The target is a GTP-binding protein from Flavobacteriia.

Target sequence: MIAKKVLLVGNFGVGKTSLIRRFVLNEFSEDYISTIGVRVSTKIVELNSEKIKLLIWDVAGTKDDEKVPKAYFLGASAAMYVFDLSREETYLNIKSQINTVKELSGLEYITVVGNKKDLLTSTELEKINKIISIPIDLVTSAKDDENVEDAFIALAKQCLK

Starting minibinder, 63 residues: SRYRRLPGGERLNAQDRELLRKWRRYFKDLIRRKKREGKPLTEDEREPVDSILDIIEYYLARQ

The predicted pose of the binder on its target:
Amino acid sequence: MIAKKVLLVGNFGVGKTSLIRRFVLNEFSEDYISTIGVRVSTKIVELNSEKIKLLIWDVAGTKDDEKVPKAYFLGASAAMYVFDLSREETYLNIKSQINTVKELSGLEYITVVGNKKDLLTSTELEKINKIISIPIDLVTSAKDDENVEDAFIALAKQCLK
Amino acid sequence: SRYRRLPGGERLNAQDRELLRKWRRYFKDLIRRKKREGKPLTEDEREPVDSILDIIEYYLARQ
């Protein structure tokens, strides 16, 4: 069984920690926030008869004008950028933010997740999809446990490429 | 390849190198402290720590 570092990044308050808690119930989690600025959780995922242990790095949320040091991105096999569907400021500059994550991590592809779909109607969601400057890979609700597993499965699939 | 190489032989900046050294010290001290307390990390606890240390050593060695 192989272990792969994956990152969750995004602004404060988008629900990264809640998504992780929904996914990794009863699995190992260790909080290093006060020492190195990250929570690390693990979860075993099975894909097409292969088992992957995800080492999920929940990097402390940042303000728009803060930069995350490149050191946090080193060795990541995949990354998920989480934004809040109900708060335009979390996706207003999302293309630039995704490009920064690509540059720091060296990853060619970043999984883009819009969280908190429970706060939106389908019409509102369609409008966001039309105006956002990049494709959204999945929309999720940690509160309602919608598409949470699918989002982490998509992340795990990137680890195999 | 075990991990991605830095582009064009680029070195990490001083901040990133210091962060990696700080993290290395922290995790090595954690392992020693748990052993000294008679409560060594279990295999499940140790594997993530060893994976983190492996990343740190890979990139520090390539400076």

The target's site combines hydrophobic residues, including Phe28, Tyr32, Ile36, Trp57 and Leu74, with the charged Lys53 and Lys70. The binder meets it with two helices and a loop.

All structures and outcomes here are computed predictions, not measurements. Each mutant is made from, and compared with, the template: the best design so far. Mutated residues are the binder's, and the partners they touch are the target's.

## Mutant 1

Gln15 grazes Pro69, and Ser51 grazes Ala3 and Leu55. Should Q15E with S51H be prioritized?

Result: No, predicted binding falls. His51 packs against Ala3 and Leu55 and Glu15 stays peripheral, while binder Tyr26 loses Thr35. Neither mutation is clearly responsible.

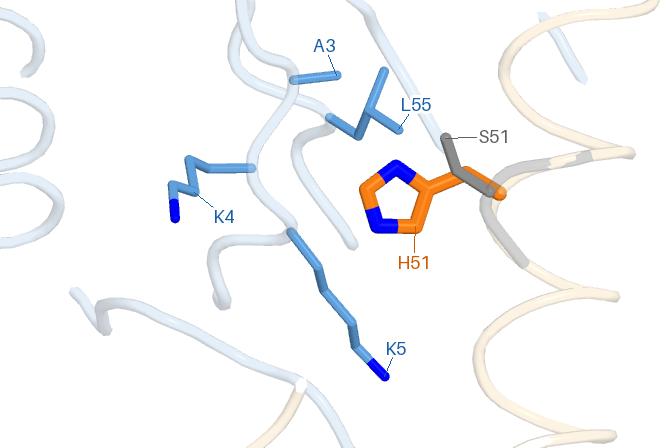
S51H near target Ala3, Lys4, Lys5 and Leu55, with the old side chain gray, the new orange and target residues blue. Here and below, any dashes link polar atoms that lie close in one sampled model; the text counts only contacts that most of the models share.

## Mutant 2

Asp16, in helix 1, hydrogen-bonds to the Lys70 and Ala71 backbone. Pro48, in helix 2, rests on Thr42 and Leu55. Would D16S with P48L be a step backward?

Result: Yes, modelled binding worsens sharply. Ser16 keeps the hydrogen bonds and Leu48 reaches Phe28, Val40 and Thr42. Distant contacts with target Gly75 and Gly106 disappear, suggesting a poorer overall fit.

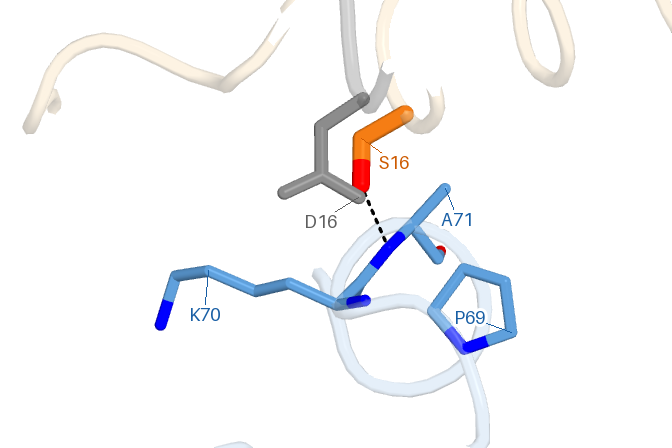
D16S beside target Pro69, Lys70 and Ala71.

## Mutant 3

Pro48 touches Thr42 and Leu55, and Tyr59, further along helix 2, touches Leu74. P48T with Y59V: keep, cut or indifferent?

Result: Cut; predicted binding weakens. Thr48 hydrogen-bonds to Lys53 and Val59 retains Leu74, but the binder shifts and its Ile52 leaves Trp57, possibly outweighing the gain.

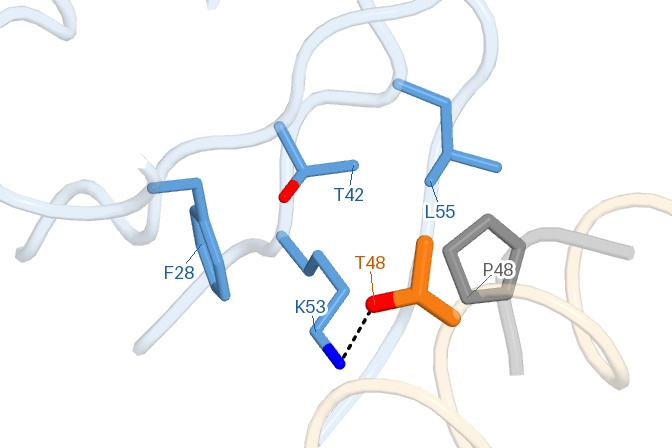
P48T among target Phe28, Thr42, Lys53 and Leu55.

## Mutant 4

Gln15 skims Pro69, while Asp16 bonds to the Lys70 and Ala71 backbone. Should Q15A with D16E be avoided?

Result: Yes, computed binding drops. Ala15 makes no lasting contact, and Glu16 touches Lys70 without the hydrogen bonds. Glutamate may be too long to form them.

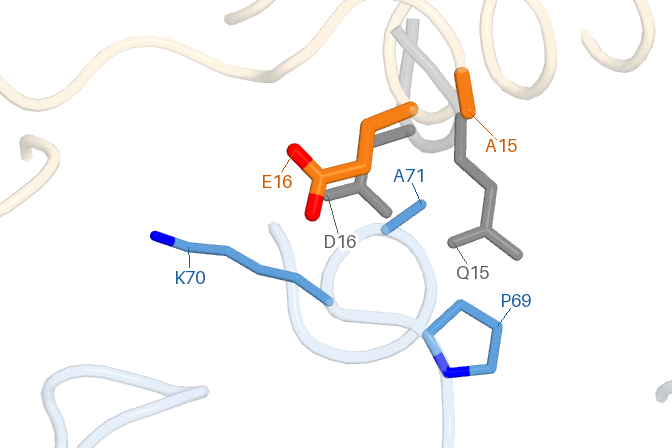
D16E and Q15A beside target Pro69, Lys70 and Ala71.

## Mutant 5

Leu12, in the loop, lies against Leu74, and Pro48 against Thr42 and Leu55. Does L12F with P48F favour binding or disfavour it?

Result: The prediction strongly disfavours it. No reliable binding arrangement emerges, so crowding by the larger rings is only a guess.

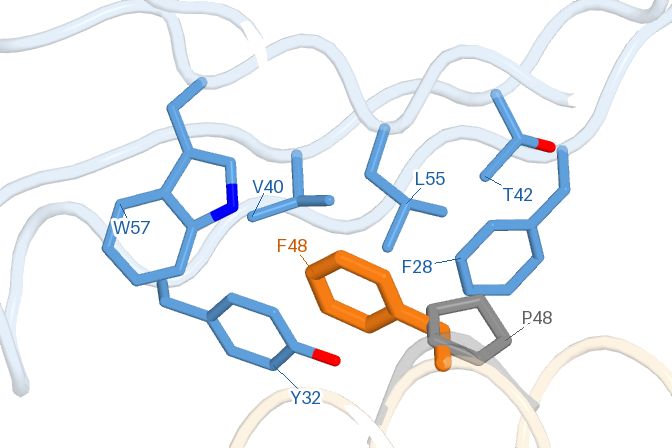
P48F, laid onto the template's pose, among target Phe28, Tyr32, Val40, Thr42, Leu55 and Trp57.

## Mutant 6

Trp23, in helix 1, nestles among Ile36, Trp57, Ala71 and Tyr72. Asp44 just reaches Lys53. What is the binding outcome of W23F with D44R?

Result: A predicted reduction. Arg44 forms a salt bridge with Glu27, but Phe23 misses Trp57. The smaller ring may underfill this hydrophobic patch.

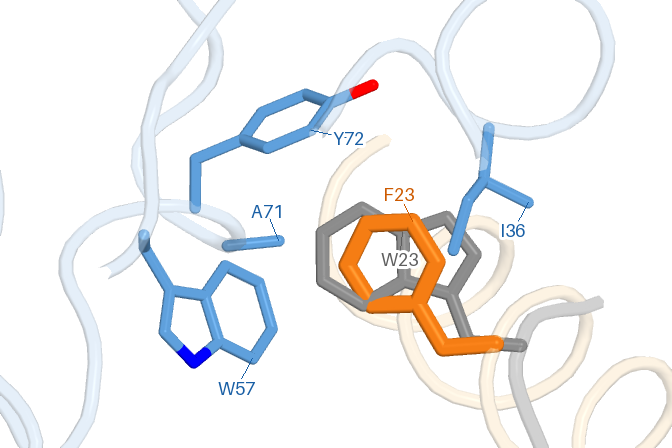
W23F among target Ile36, Trp57, Ala71 and Tyr72.

## Mutant 7

Asp16 bonds to the Lys70 and Ala71 backbone, and Leu20, a turn away, covers Ala71 and Leu74. Does D16E with L20M deserve priority?

Result: No, expected binding falls steeply, and the binder cannot be placed with confidence. Glu16 is a suspect, given mutant 4, although Met20 may contribute.

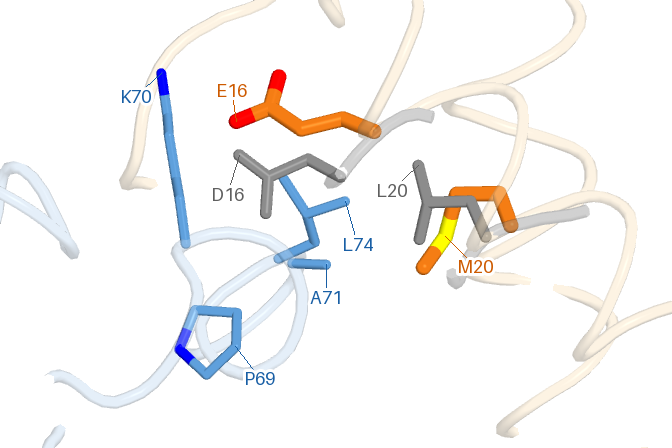
D16E and L20M near target Pro69, Lys70, Ala71 and Leu74.

## Mutant 8

Asp16 engages Lys70 and Ala71, while Ile52, in helix 2, leans on Trp57. Would D16S with I52A set the binder back?

Result: No, it is a predicted step forward, and both mutations enter the template. Ser16 preserves the backbone bonds, and Ala52 touches Val40 and Trp57. The binder shifts, its Lys22 gaining Thr35 and Ile36. Alanine may let the helix settle closer, though its effect is not isolated.

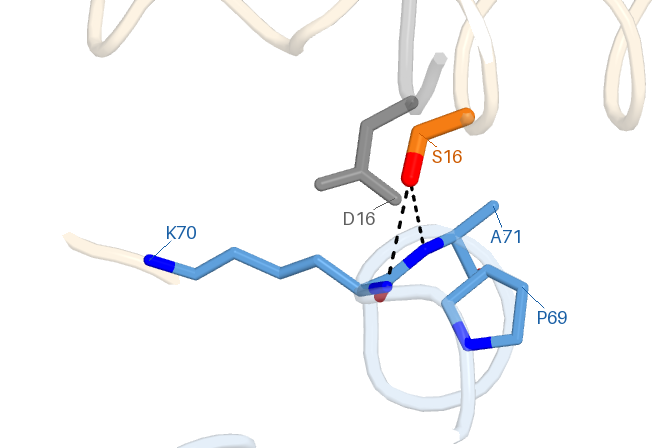
D16S next to target Pro69, Lys70 and Ala71.

## Mutant 9

Lys22 bonds to the Thr35 backbone and touches Ile36; Leu53 has no steady target partner. What is the call on K22R with L53I: keep, cut or indifferent?

Result: Indifferent; modelled binding is about flat, and the template stays. Arg22 loses Ile36 but keeps the hydrogen bond, which may suffice. Ile53 remains outside the interface.

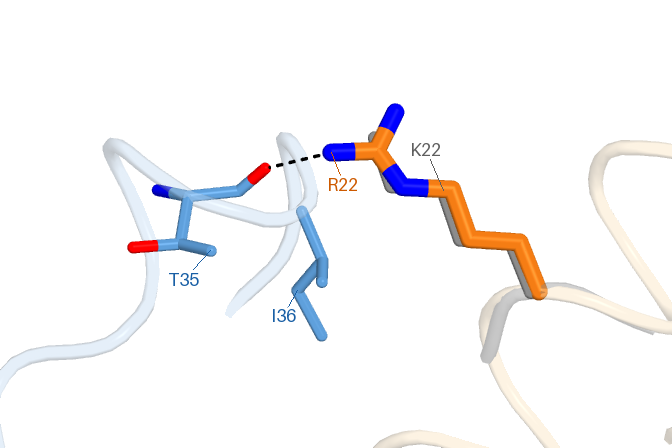
K22R beside target Thr35 and Ile36.

## Mutant 10

In helix 2, Glu47 forms a salt bridge with Lys53, and Ser51 touches Leu55. Should E47H with S51H be avoided?

Result: Yes, predicted binding drops heavily, leaving no dependable pose. Histidine is mostly uncharged, so losing the salt bridge is a plausible cause.

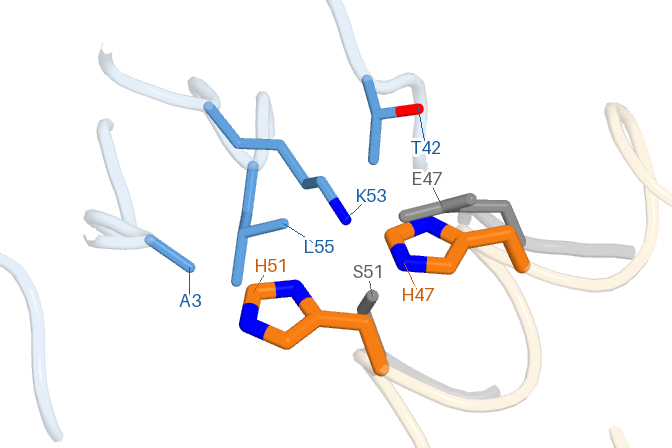
S51H and E47H, laid onto the template's pose, near target Ala3, Thr42, Lys53 and Leu55.

## Mutant 11

Lys28, in helix 1, has no lasting target contact, while Glu47 pairs with Lys53. Does K28R with E47H favour or disfavour binding?

Result: It greatly disfavours computed binding. Arg28 stays unengaged, and His47 loses Lys53, merely brushing Thr42 and Leu55. Binder Ser16 also loses its bond to Lys70. With mutant 10, this suggests that the charge pair matters.

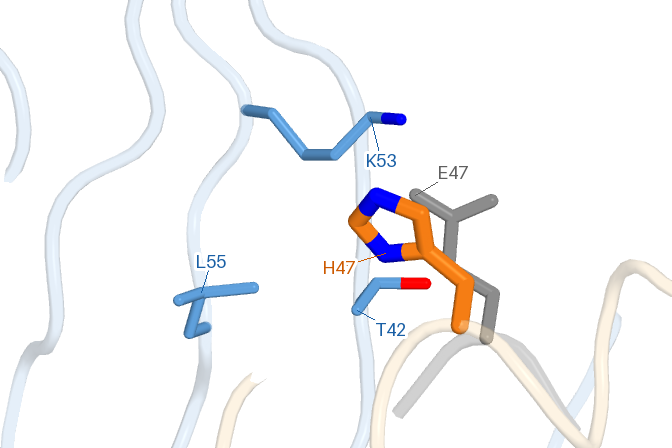
E47H near target Thr42, Lys53 and Leu55.

## Mutant 12

Arg5, in the loop, lacks a steady partner, and Ser51 rests on Leu55. What happens to binding with R5P and S51H?

Result: No meaningful shift is predicted, so the template stands. His51 keeps Leu55, although some contacts elsewhere lapse. This tolerance points to E47H as the likelier problem in mutant 10.

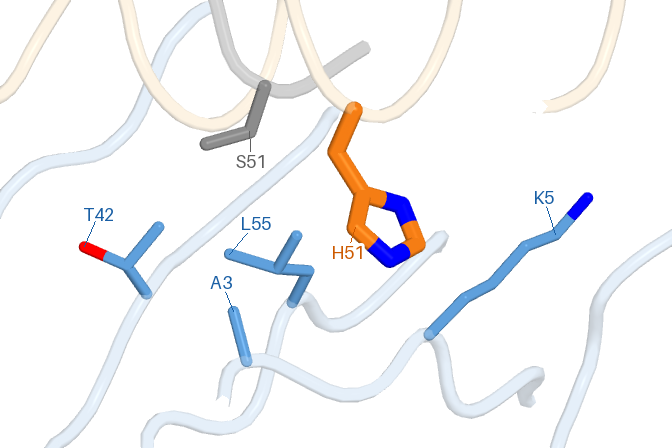
S51H among target Ala3, Lys5, Thr42 and Leu55.

## Mutant 13

Phe27, in helix 1, packs against Tyr32, Ile36 and Val40, and Ile56, in helix 2, against Trp57. Should F27D with I56F be prioritized?

Result: No, expected binding falls sharply, and no convincing complex forms. Aspartate would put a charge against a hydrophobic surface, which is probably costly, and Phe56 may add crowding.

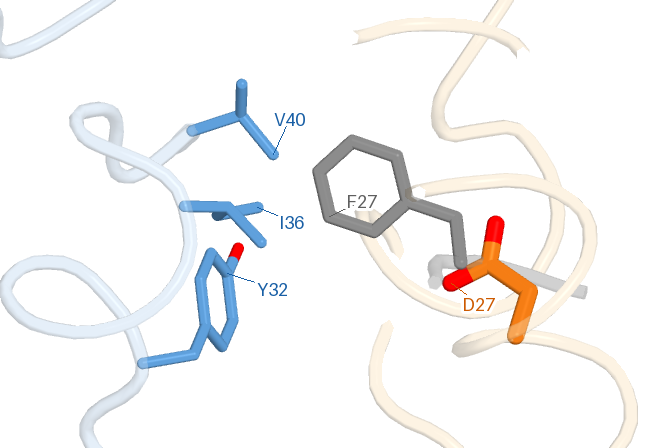
F27D, laid onto the template's pose, beside target Tyr32, Ile36 and Val40.

## Mutant 14

Pro48 now touches Val40, Ser41 and Thr42, while Ile56 meets Trp57. Would P48L with I56A be a step backward?

Result: No, predicted binding improves, and both mutations join the template. The binder shifts, Ala56 makes no steady contact, and Leu48 spans Phe28, Tyr32, Ile36, Val40 and Trp57, a surface suited to its nonpolar side chain. Mutant 2 differs only in having isoleucines at 52 and 56, so the alanines may make room for this fit.

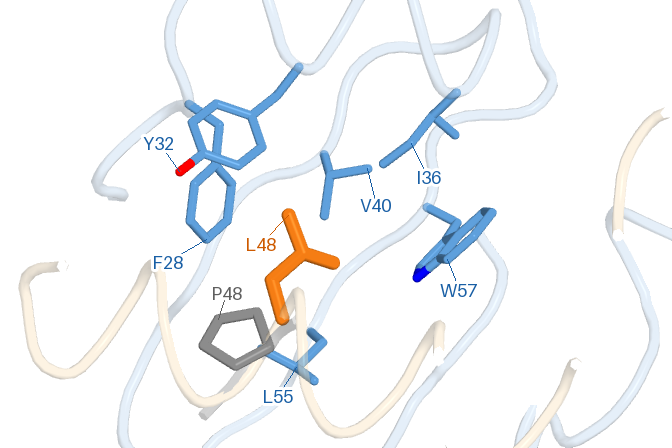
P48L, with the old binder laid onto the new pose, among target Phe28, Tyr32, Ile36, Val40, Leu55 and Trp57.

## Mutant 15

In the loop, Ser1 has no stable partner, and Leu12 touches Lys70 and Leu74. Keep, cut or indifferent for S1I with L12F?

Result: Cut; modelled binding is far worse. Ile1 stays free and Phe12 keeps both partners, but binder Arg4 loses Gly106 and binder Trp23 loses Thr35. Other contacts form, leaving the size of the drop unexplained.

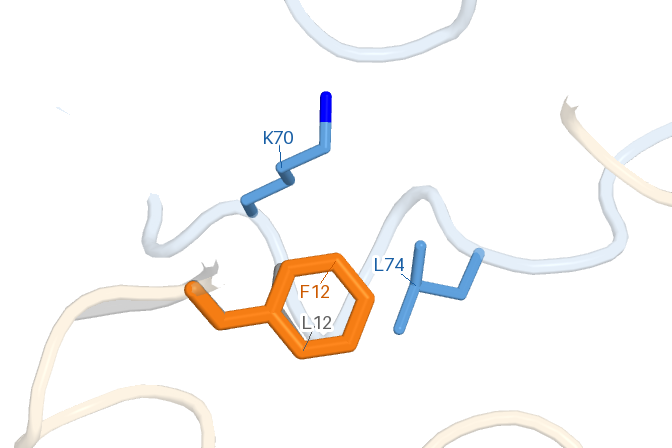
L12F beside target Lys70 and Leu74.

## Mutant 16

Tyr3, in the loop, lies on Gly75, and Leu48 covers the patch that includes Ile36 and Trp57. Should Y3A with L48Y be avoided?

Result: Yes, predicted binding drops steeply. Ala3 loses Gly75, while Tyr48 keeps Phe28, Tyr32 and Val40 but misses Ile36 and Trp57. The bulkier, more polar ring may fit poorly, though either mutation could be responsible.

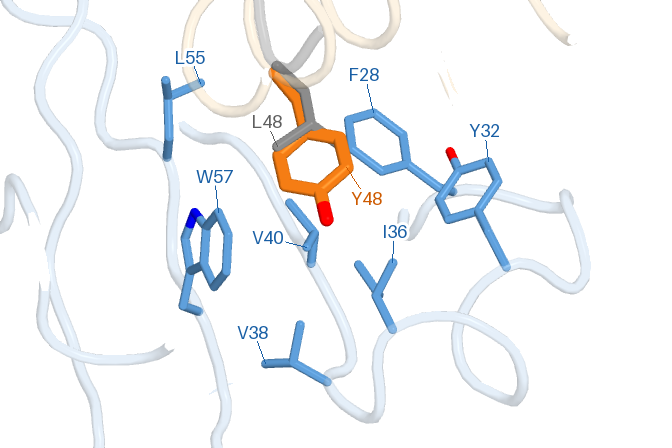
L48Y among target Phe28, Tyr32, Ile36, Val38, Val40, Leu55 and Trp57.

## What the target wants

The best predicted design is mutant 14, which carries D16S, P48L, I52A and I56A and has a confidently modelled interface.

Final sequence: SRYRRLPGGERLNAQSRELLRKWRRYFKDLIRRKKREGKPLTEDERELVDSALDIAEYYLARQ

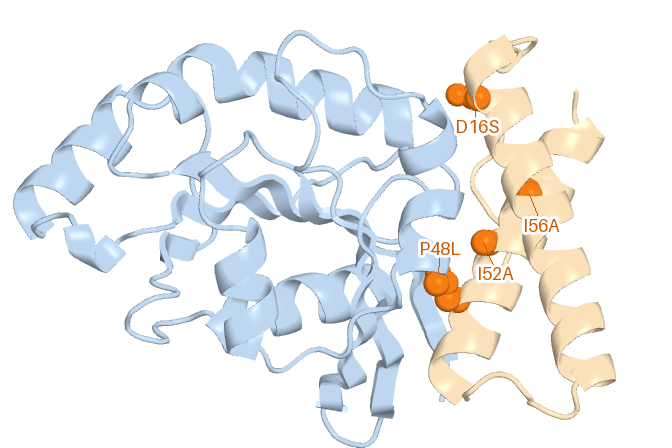
The final complex, with the target pale blue, the binder pale orange and side chains changed from the start as orange spheres.

The predictions favour a hydrophobic centre in which binder Trp23, Phe27 and Leu48 cover the surface around target Tyr32, Ile36 and Trp57. Leu48 succeeds here only alongside small alanines at binder positions 52 and 56.

Around that centre, they favour a short hydrogen-bonding residue at binder position 16 for the target's Lys70 and Ala71 backbone, an acidic residue at 47 for target Lys53, and leucine at 12 against target Leu74.

They argue against glutamate at binder position 16, a smaller ring at 23, a charge at 27, histidine at 47, and aromatic rings at 12 or 48. Because the mutations come in pairs, each of these single-position preferences remains an inference.